Mutating a nanobody against a DUF1844 protein

The target was a DUF1844 domain-containing protein from Thermodesulfobacteriota: MTEERGFTVRDRRKVRPDGEGVREEPGAAGSSEPPRPTSLPPVDFTGFVVGLAQMALVHLGEVPDPSTGGVQRDLEQARHTIDILDLLREKTRGNLTADEDRLLETVTADLKWKFVRANRGA

The starting binder was this nanobody: QVQLQESGGGLVQPGGSLRLSCAASGLTFSDYIASWYRQAPGKERELVATTNTSGSQTQYADSVKGRFTISRDNAKNTVSLQMNSLKPEDTAVYYCNLERLSSARITEYWGQGTQVTVSS

Backbone model:
Amino acid sequence: MTEERGFTVRDRRKVRPDGEGVREEPGAAGSSEPPRPTSLPPVDFTGFVVGLAQMALVHLGEVPDPSTGGVQRDLEQARHTIDILDLLREKTRGNLTADEDRLLETVTADLKWKFVRANRGA
Amino acid sequence: QVQLQESGGGLVQPGGSLRLSCAASGLTFSDYIASWYRQAPGKERELVATTNTSGSQTQYADSVKGRFTISRDNAKNTVSLQMNSLKPEDTAVYYCNLERLSSARITEYWGQGTQVTVSS
Repeated sequence: MTEERGFTVRDRRKVRPDGEGVREEPGAAGSSEPPRPTSLPPVDFTGFVVGLAQMALVHLGEVPDPSTGGVQRDLEQARHTIDILDLLREKTRGNLTADEDRLLETVTADLKWKFVRANRGA
Repeated sequence: QVQLQESGGGLVQPGGSLRLSCAASGLTFSDYIASWYRQAPGKERELVATTNTSGSQTQYADSVKGRFTISRDNAKNTVSLQMNSLKPEDTAVYYCNLERLSSARITEYWGQGTQVTVSS
């Protein structure tokens, strides 16, 4: 029986290759500076949720802390991050796409599964 | 009020099979991680098998891998343990356990246990 290794969204992430919004042609004809985009990329709810999930996974000791390179378990911080996700689910109720709602539900359930097993001392 | 009722225990010969079942009421069963624990005389209670809220993920004690299978039916509010190739070492009281993490705490419920005896 293979244990769940955690949540990943690498293959299902929406990739935005747009090069920073609406672009003019390169300035070869009259300018030595490249054009700047006129807007920032849209905020991605999926990316936000995945970021919170990564924070919880670090605190669960499931992945290394990128700032230290080490694996450290801090169940109080893991629980706090999971509570943030629960709050987010409540505050966004009725205002998510079906895919967004499923993602938030799935990620939160996976983190709670990992938390409960870690809390048992396994 | 929450109730967990185990069933399916009994006396069986080595190599035999049993299926344990735990029926839950008074809670939203699909919110709970479900597990089976066991405690043999003179030993600490140990985790045997556990499954996530959907039943899509499982974990087993090394001593039972390949012989025991945990499953759940959220429509019937039950979790089951299929126990095959039973050994005298599997003799214990088996307990149903439900856990949920919510609002910074784990809520946990235990059944009263069912005896499994594996003996010639």

The site was a helical surface comprising target residues R79 to D86 and D110 to R120. Nanobody residues I33 in CDR1 and T50, N52 and Q57 in CDR2 gathered around target W113. CDR3 stretched from target R79 and D83, across F115 and V116, to R120. Numbering is sequential along each chain and follows no antibody scheme. All structures and outcomes here are a model's predictions, plausible but untested by experiment. Each step mutated the best design so far, called the reference.

Step 1 combined N52→S and L101→T. Nanobody N52 lay against target W113, while L101 in CDR3 touched target R79, I82, K112 and F115 and made a backbone hydrogen bond to K112. The pair was predicted to be severely damaging, and no reliable complex emerged. Threonine may be too short and polar for that patch, though the serine could also be responsible.

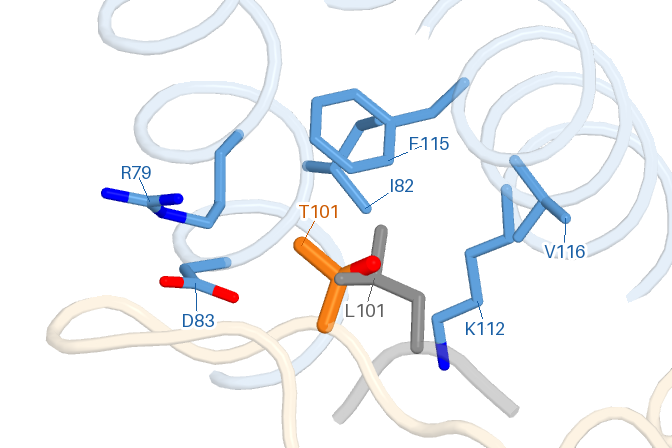
Nanobody L101→T near target R79, I82, K112 and F115, with the old side chain gray, the new one orange and target residues blue. Each close-up shows one of several predicted models, with close polar atoms joined by dashes; the text goes by what most predictions agree on, which may be fewer bonds.

Step 2 paired S35→A, removing a CDR1 hydrogen bond to target R120, with L101→Y, replacing the same leucine. The modelled interface improved, and this became the reference. A35 only grazed R120, but Y101 retained the leucine's packing partners and exchanged the K112 hydrogen bond for bonds to target D83 and the backbone of R79. A ring with a hydroxyl tip probably suits this nonpolar patch with its polar rim, although neither mutation was tested alone.

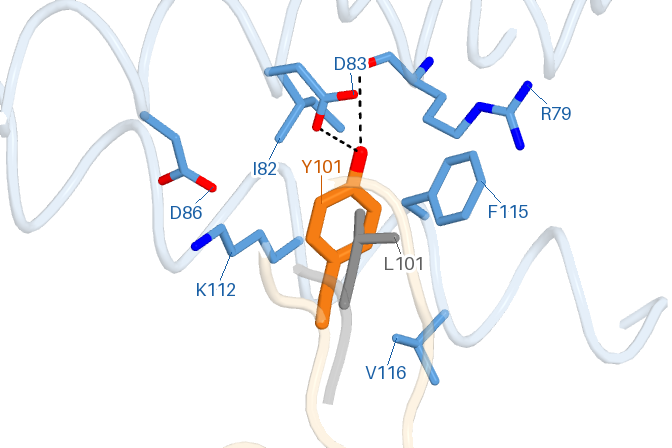
Nanobody L101→Y among target R79, I82, D83, K112 and F115.

Step 3 introduced Q57→W and I106→L. In the reference, Q57 rested on target W113 and hydrogen-bonded to it, while I106 in CDR3 covered target F115 and N119. The variant underperformed badly in silico and could not be placed with confidence. Added bulk beside W113 or altered branching beside F115 might have spoiled the fit.

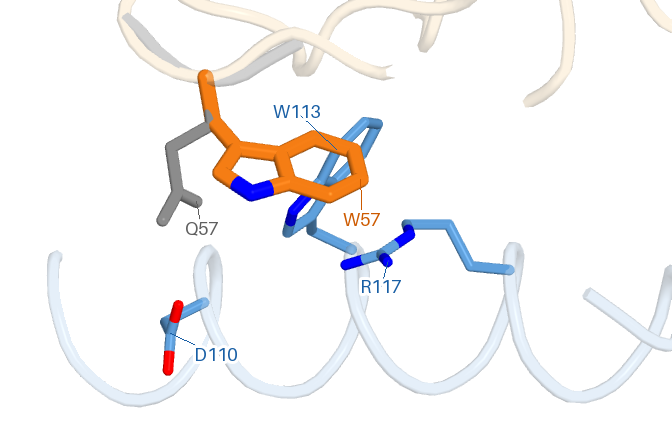
Nanobody Q57→W near target D110, W113 and R117, with the variant superimposed on the reference pose.

Step 4 changed two CDR2 neighbors of target W113 through N52→D and Q57→G. This was computed to be strongly unfavorable. D52 still met the tryptophan, but G57 hardly reached it, and nanobody Q59 picked up a contact with target R117. Losing the glutamine's packing and hydrogen bond is a plausible cause, as is the new charge at position 52.

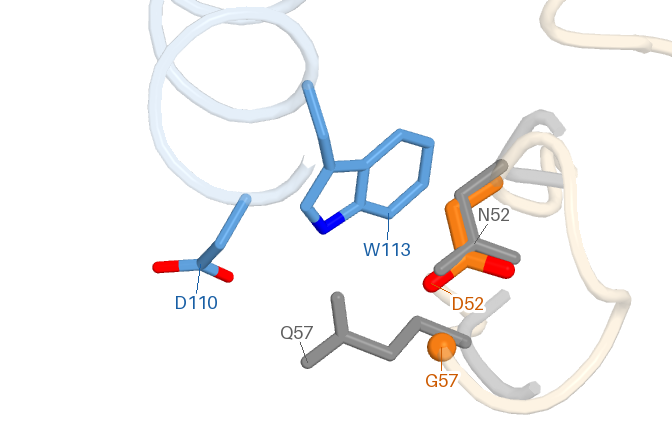
Nanobody Q57→G and N52→D beside target D110 and W113.

Step 5 made Q57→I alone, again replacing the amide bonded to target W113. The modelled interface deteriorated sharply, leaving no dependable binding mode. Isoleucine's branched, nonpolar side chain cannot hydrogen-bond, which suggests that this position needs a flexible residue with a polar tip.

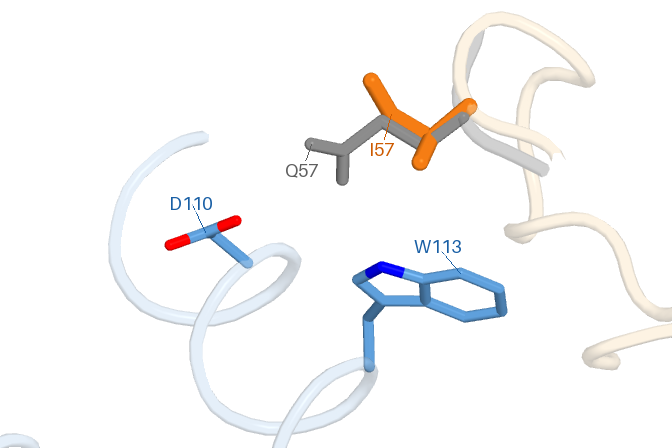
Nanobody Q57→I near target D110 and W113, overlaid on the reference pose.

Step 6, I33→V, shortened the CDR1 residue lying against target W113 and V116. It was predicted to be highly deleterious. Valine touched the same residues, so the contacts do not explain the loss. Perhaps isoleucine's extra carbon filled the space more snugly.

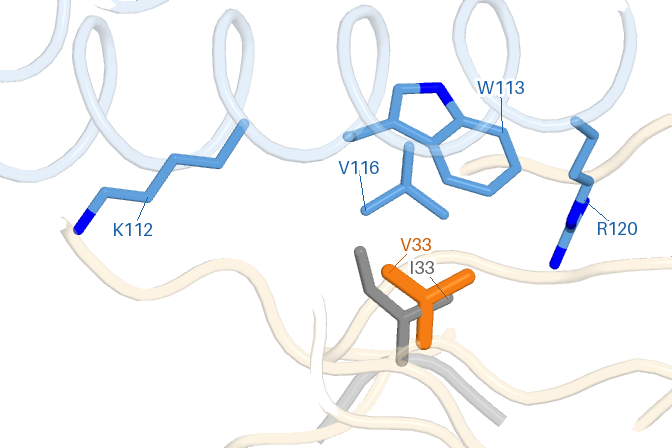
Nanobody I33→V with target K112, W113, V116 and R120.

In step 7, A35→I enlarged a residue at the edge of target R120, and I106→R replaced the side chain on target F115 and N119. Together they were computed to be very unfavorable, and the nanobody's placement became uncertain. Isoleucine may have crowded position 35, or the arginine may have been repelled by R120.

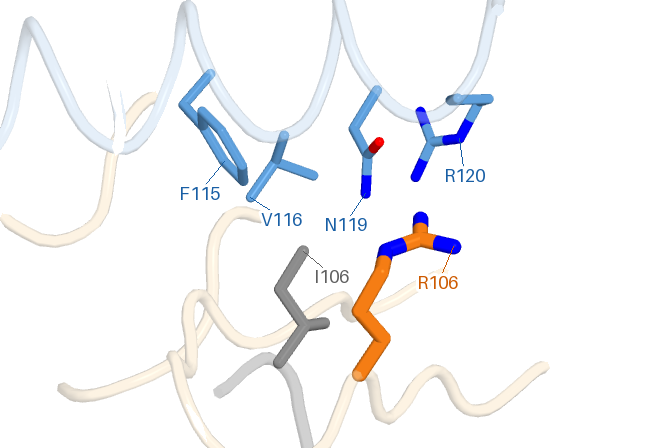
Nanobody I106→R with target F115, V116, N119 and R120.

Step 8 returned to the contact with target W113 and V116 through I33→E. The mutation was predicted to be very damaging and yielded no convincing complex. Burying a carboxylate against nonpolar groups is usually costly. Taken with the valine result, this suggests that both hydrophobicity and size mattered here.

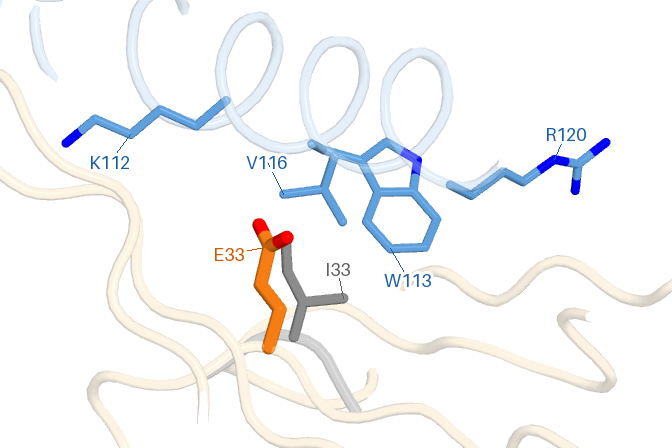
Nanobody I33→E beside target W113 and V116.

Step 9 tried Y101→W, where tyrosine lay on the target's I82 and F115 patch and bonded to R79 and D83. It underperformed the reference by a wide margin in silico, with no trustworthy pose. The larger indole probably could not reproduce the tyrosine's fit or the bonds made by its hydroxyl.

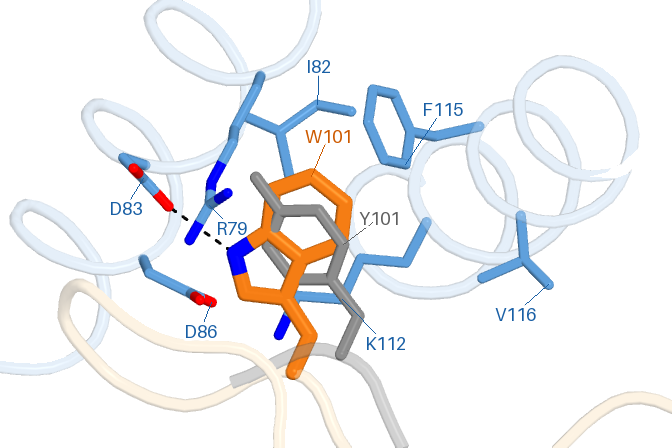
Nanobody Y101→W among target R79, I82, D83, K112 and F115.

Step 10 combined T51→L and E99→F. T51 in CDR2 only brushed target W113, whereas E99 in CDR3 leaned on target V116 and formed a salt bridge with R120. The result was predicted to be strongly deleterious, and the docking was unresolved. Loss of the salt bridge is the obvious suspect, but the leucine's share cannot be separated out.

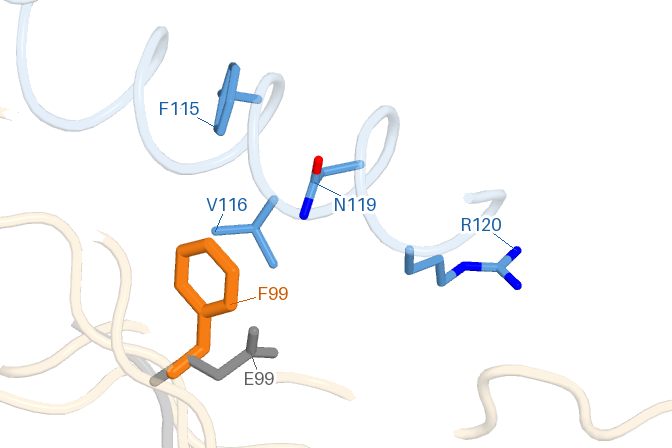
Nanobody E99→F near target F115, V116, N119 and R120.

Step 11 made T51→W and N52→R, at positions in marginal and direct contact, respectively, with target W113. The modelled interface deteriorated greatly, and no new contacts could be assigned reliably. Adjacent large side chains may have distorted CDR2 or crowded the target's tryptophan.

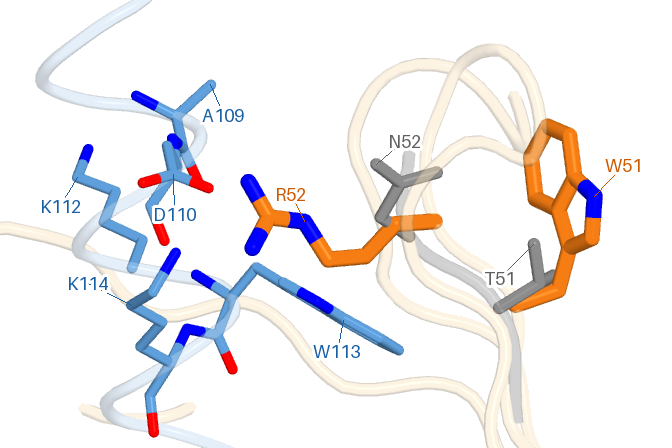
Nanobody N52→R and T51→W near target D110, K112, W113 and K114, superimposed on the reference pose.

Step 12 brought together Y101→A and I106→L, both at residues touching target F115. The combination was computed to be highly unfavorable and gave no well-defined complex. Alanine lacks both the ring and the hydroxyl, a likely cost. I106→L had also appeared in step 3, but its own effect was not isolated.

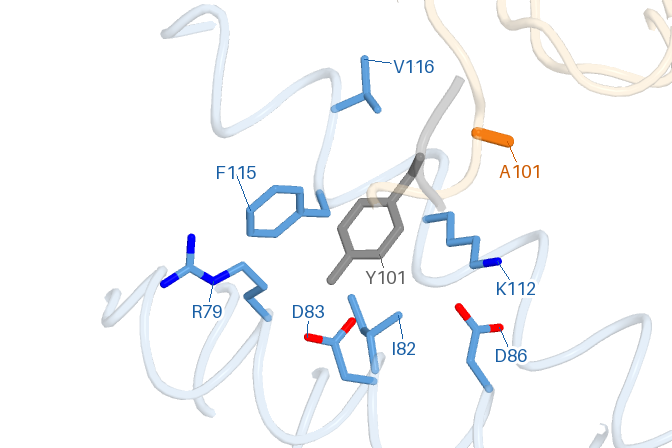
Nanobody Y101→A with target R79, I82, D83 and F115, overlaid on the reference pose.

In step 13, N52→S shortened a contact with target W113, and Y101→D replaced the tyrosine bonded to target D83. This was predicted to be severely deleterious, with the binding geometry left in doubt. Aspartate would bring negative charge near target D83 and D86 while covering little nonpolar surface, although the serine may have contributed too.

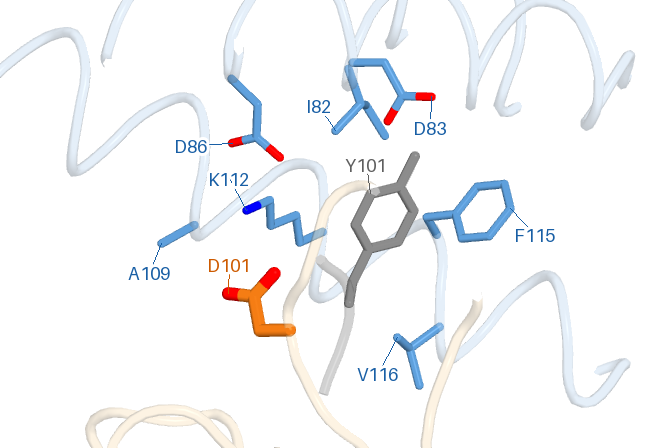
Nanobody Y101→D near target I82, D83, D86 and F115, aligned to the reference pose.

Step 14 was A104→G in CDR3. The reference alanine touched target R79 and hydrogen-bonded through its backbone to target D83. The mutation was predicted to be beneficial and was carried forward. G104 gave up the packing but made backbone hydrogen bonds to both R79 and D83. Glycine's conformational freedom probably let the loop settle against the helix.

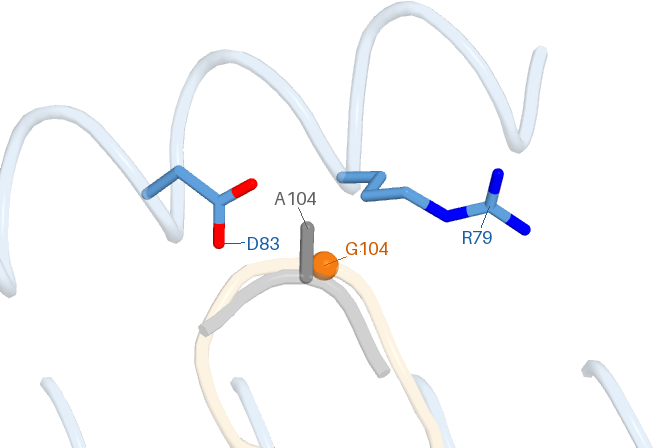
Nanobody A104→G beside target R79 and D83.

Step 15 paired E99→R, reversing the charge that faced target R120, with S103→A, at a CDR3 residue that skimmed target D83 and D86. The variant underperformed the new reference in silico and adopted a different pose. R99 formed a salt bridge with target D110 but sat near the positive R23 and K114, while A103 met target P37. Repulsion from R120 may have driven the move.

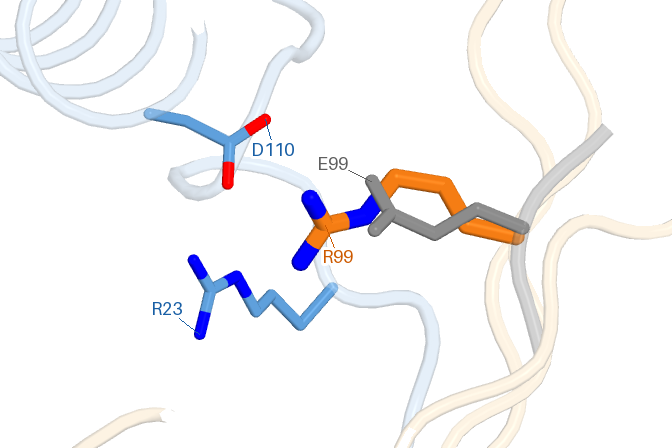
Nanobody E99→R with target R23 and D110, the reference nanobody superimposed on the new pose.

Step 16 introduced Q57→E and T107→I. Q57 packed and hydrogen-bonded against target W113, while T107 in CDR3 had no persistent target contact. The pair was predicted to be advantageous and became the reference. E57 preserved both interactions with W113, presumably because glutamate is shaped like glutamine, despite lying near the negative target D110. I107 made no steady contact either, and nanobody I106 lost touch with target V116 and N119. These contacts do not account for the gain, and neither mutation can be credited alone.

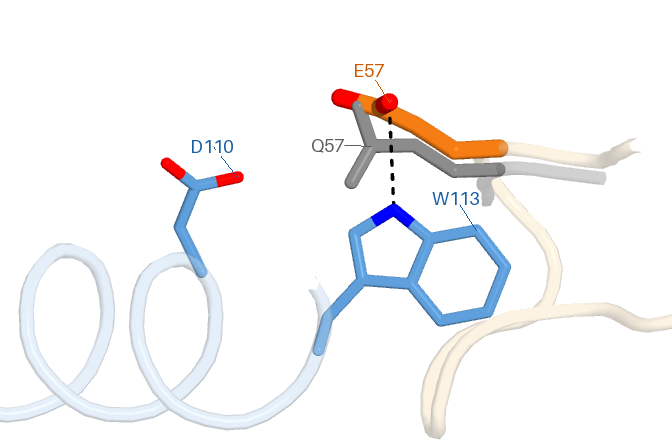
Nanobody Q57→E beside target D110 and W113.

The best design overall carried S35→A, Q57→E, L101→Y, A104→G and T107→I. It far outperformed the starting nanobody in silico, and its interface was modelled with confidence.

Its sequence was: QVQLQESGGGLVQPGGSLRLSCAASGLTFSDYIAAWYRQAPGKERELVATTNTSGSETQYADSVKGRFTISRDNAKNTVSLQMNSLKPEDTAVYYCNLERYSSGRIIEYWGQGTQVTVSS

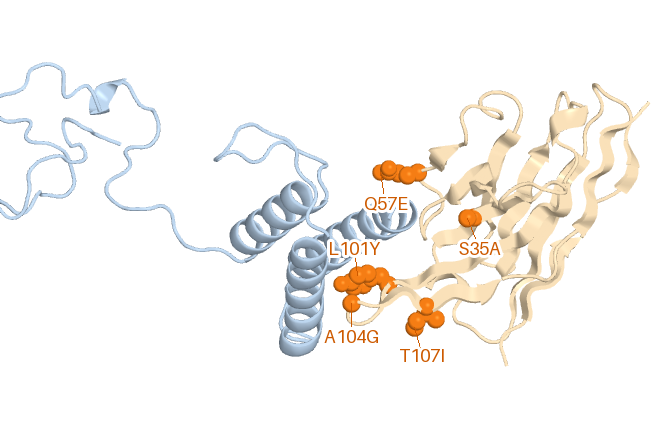
The whole final complex, with the target pale blue, the nanobody pale orange and side chains that differ from the start as orange spheres.

The predictions favor a binder that fits closely around target W113, using I33, T50, N52 and a glutamine or glutamate at position 57 to keep the hydrogen bond. On the target's I82 and F115 patch they favor tyrosine at binder position 101, combining packing with bonds to target R79 and D83, and a glycine at 104 whose backbone reaches those same residues. Binder I106 also covered F115. Target R120 appears to want an acidic partner at binder position 99, supported in the final model by hydrogen bonds from T50 and framework Y37 and by packing from framework L47.

The clearest things to avoid in the binder, each computed alone, are valine or glutamate at 33, isoleucine at 57 and tryptophan at 101. Less directly, the paired mutations argue against bulky additions to CDR2, small residues at 101, and replacing N52, E99 or I106.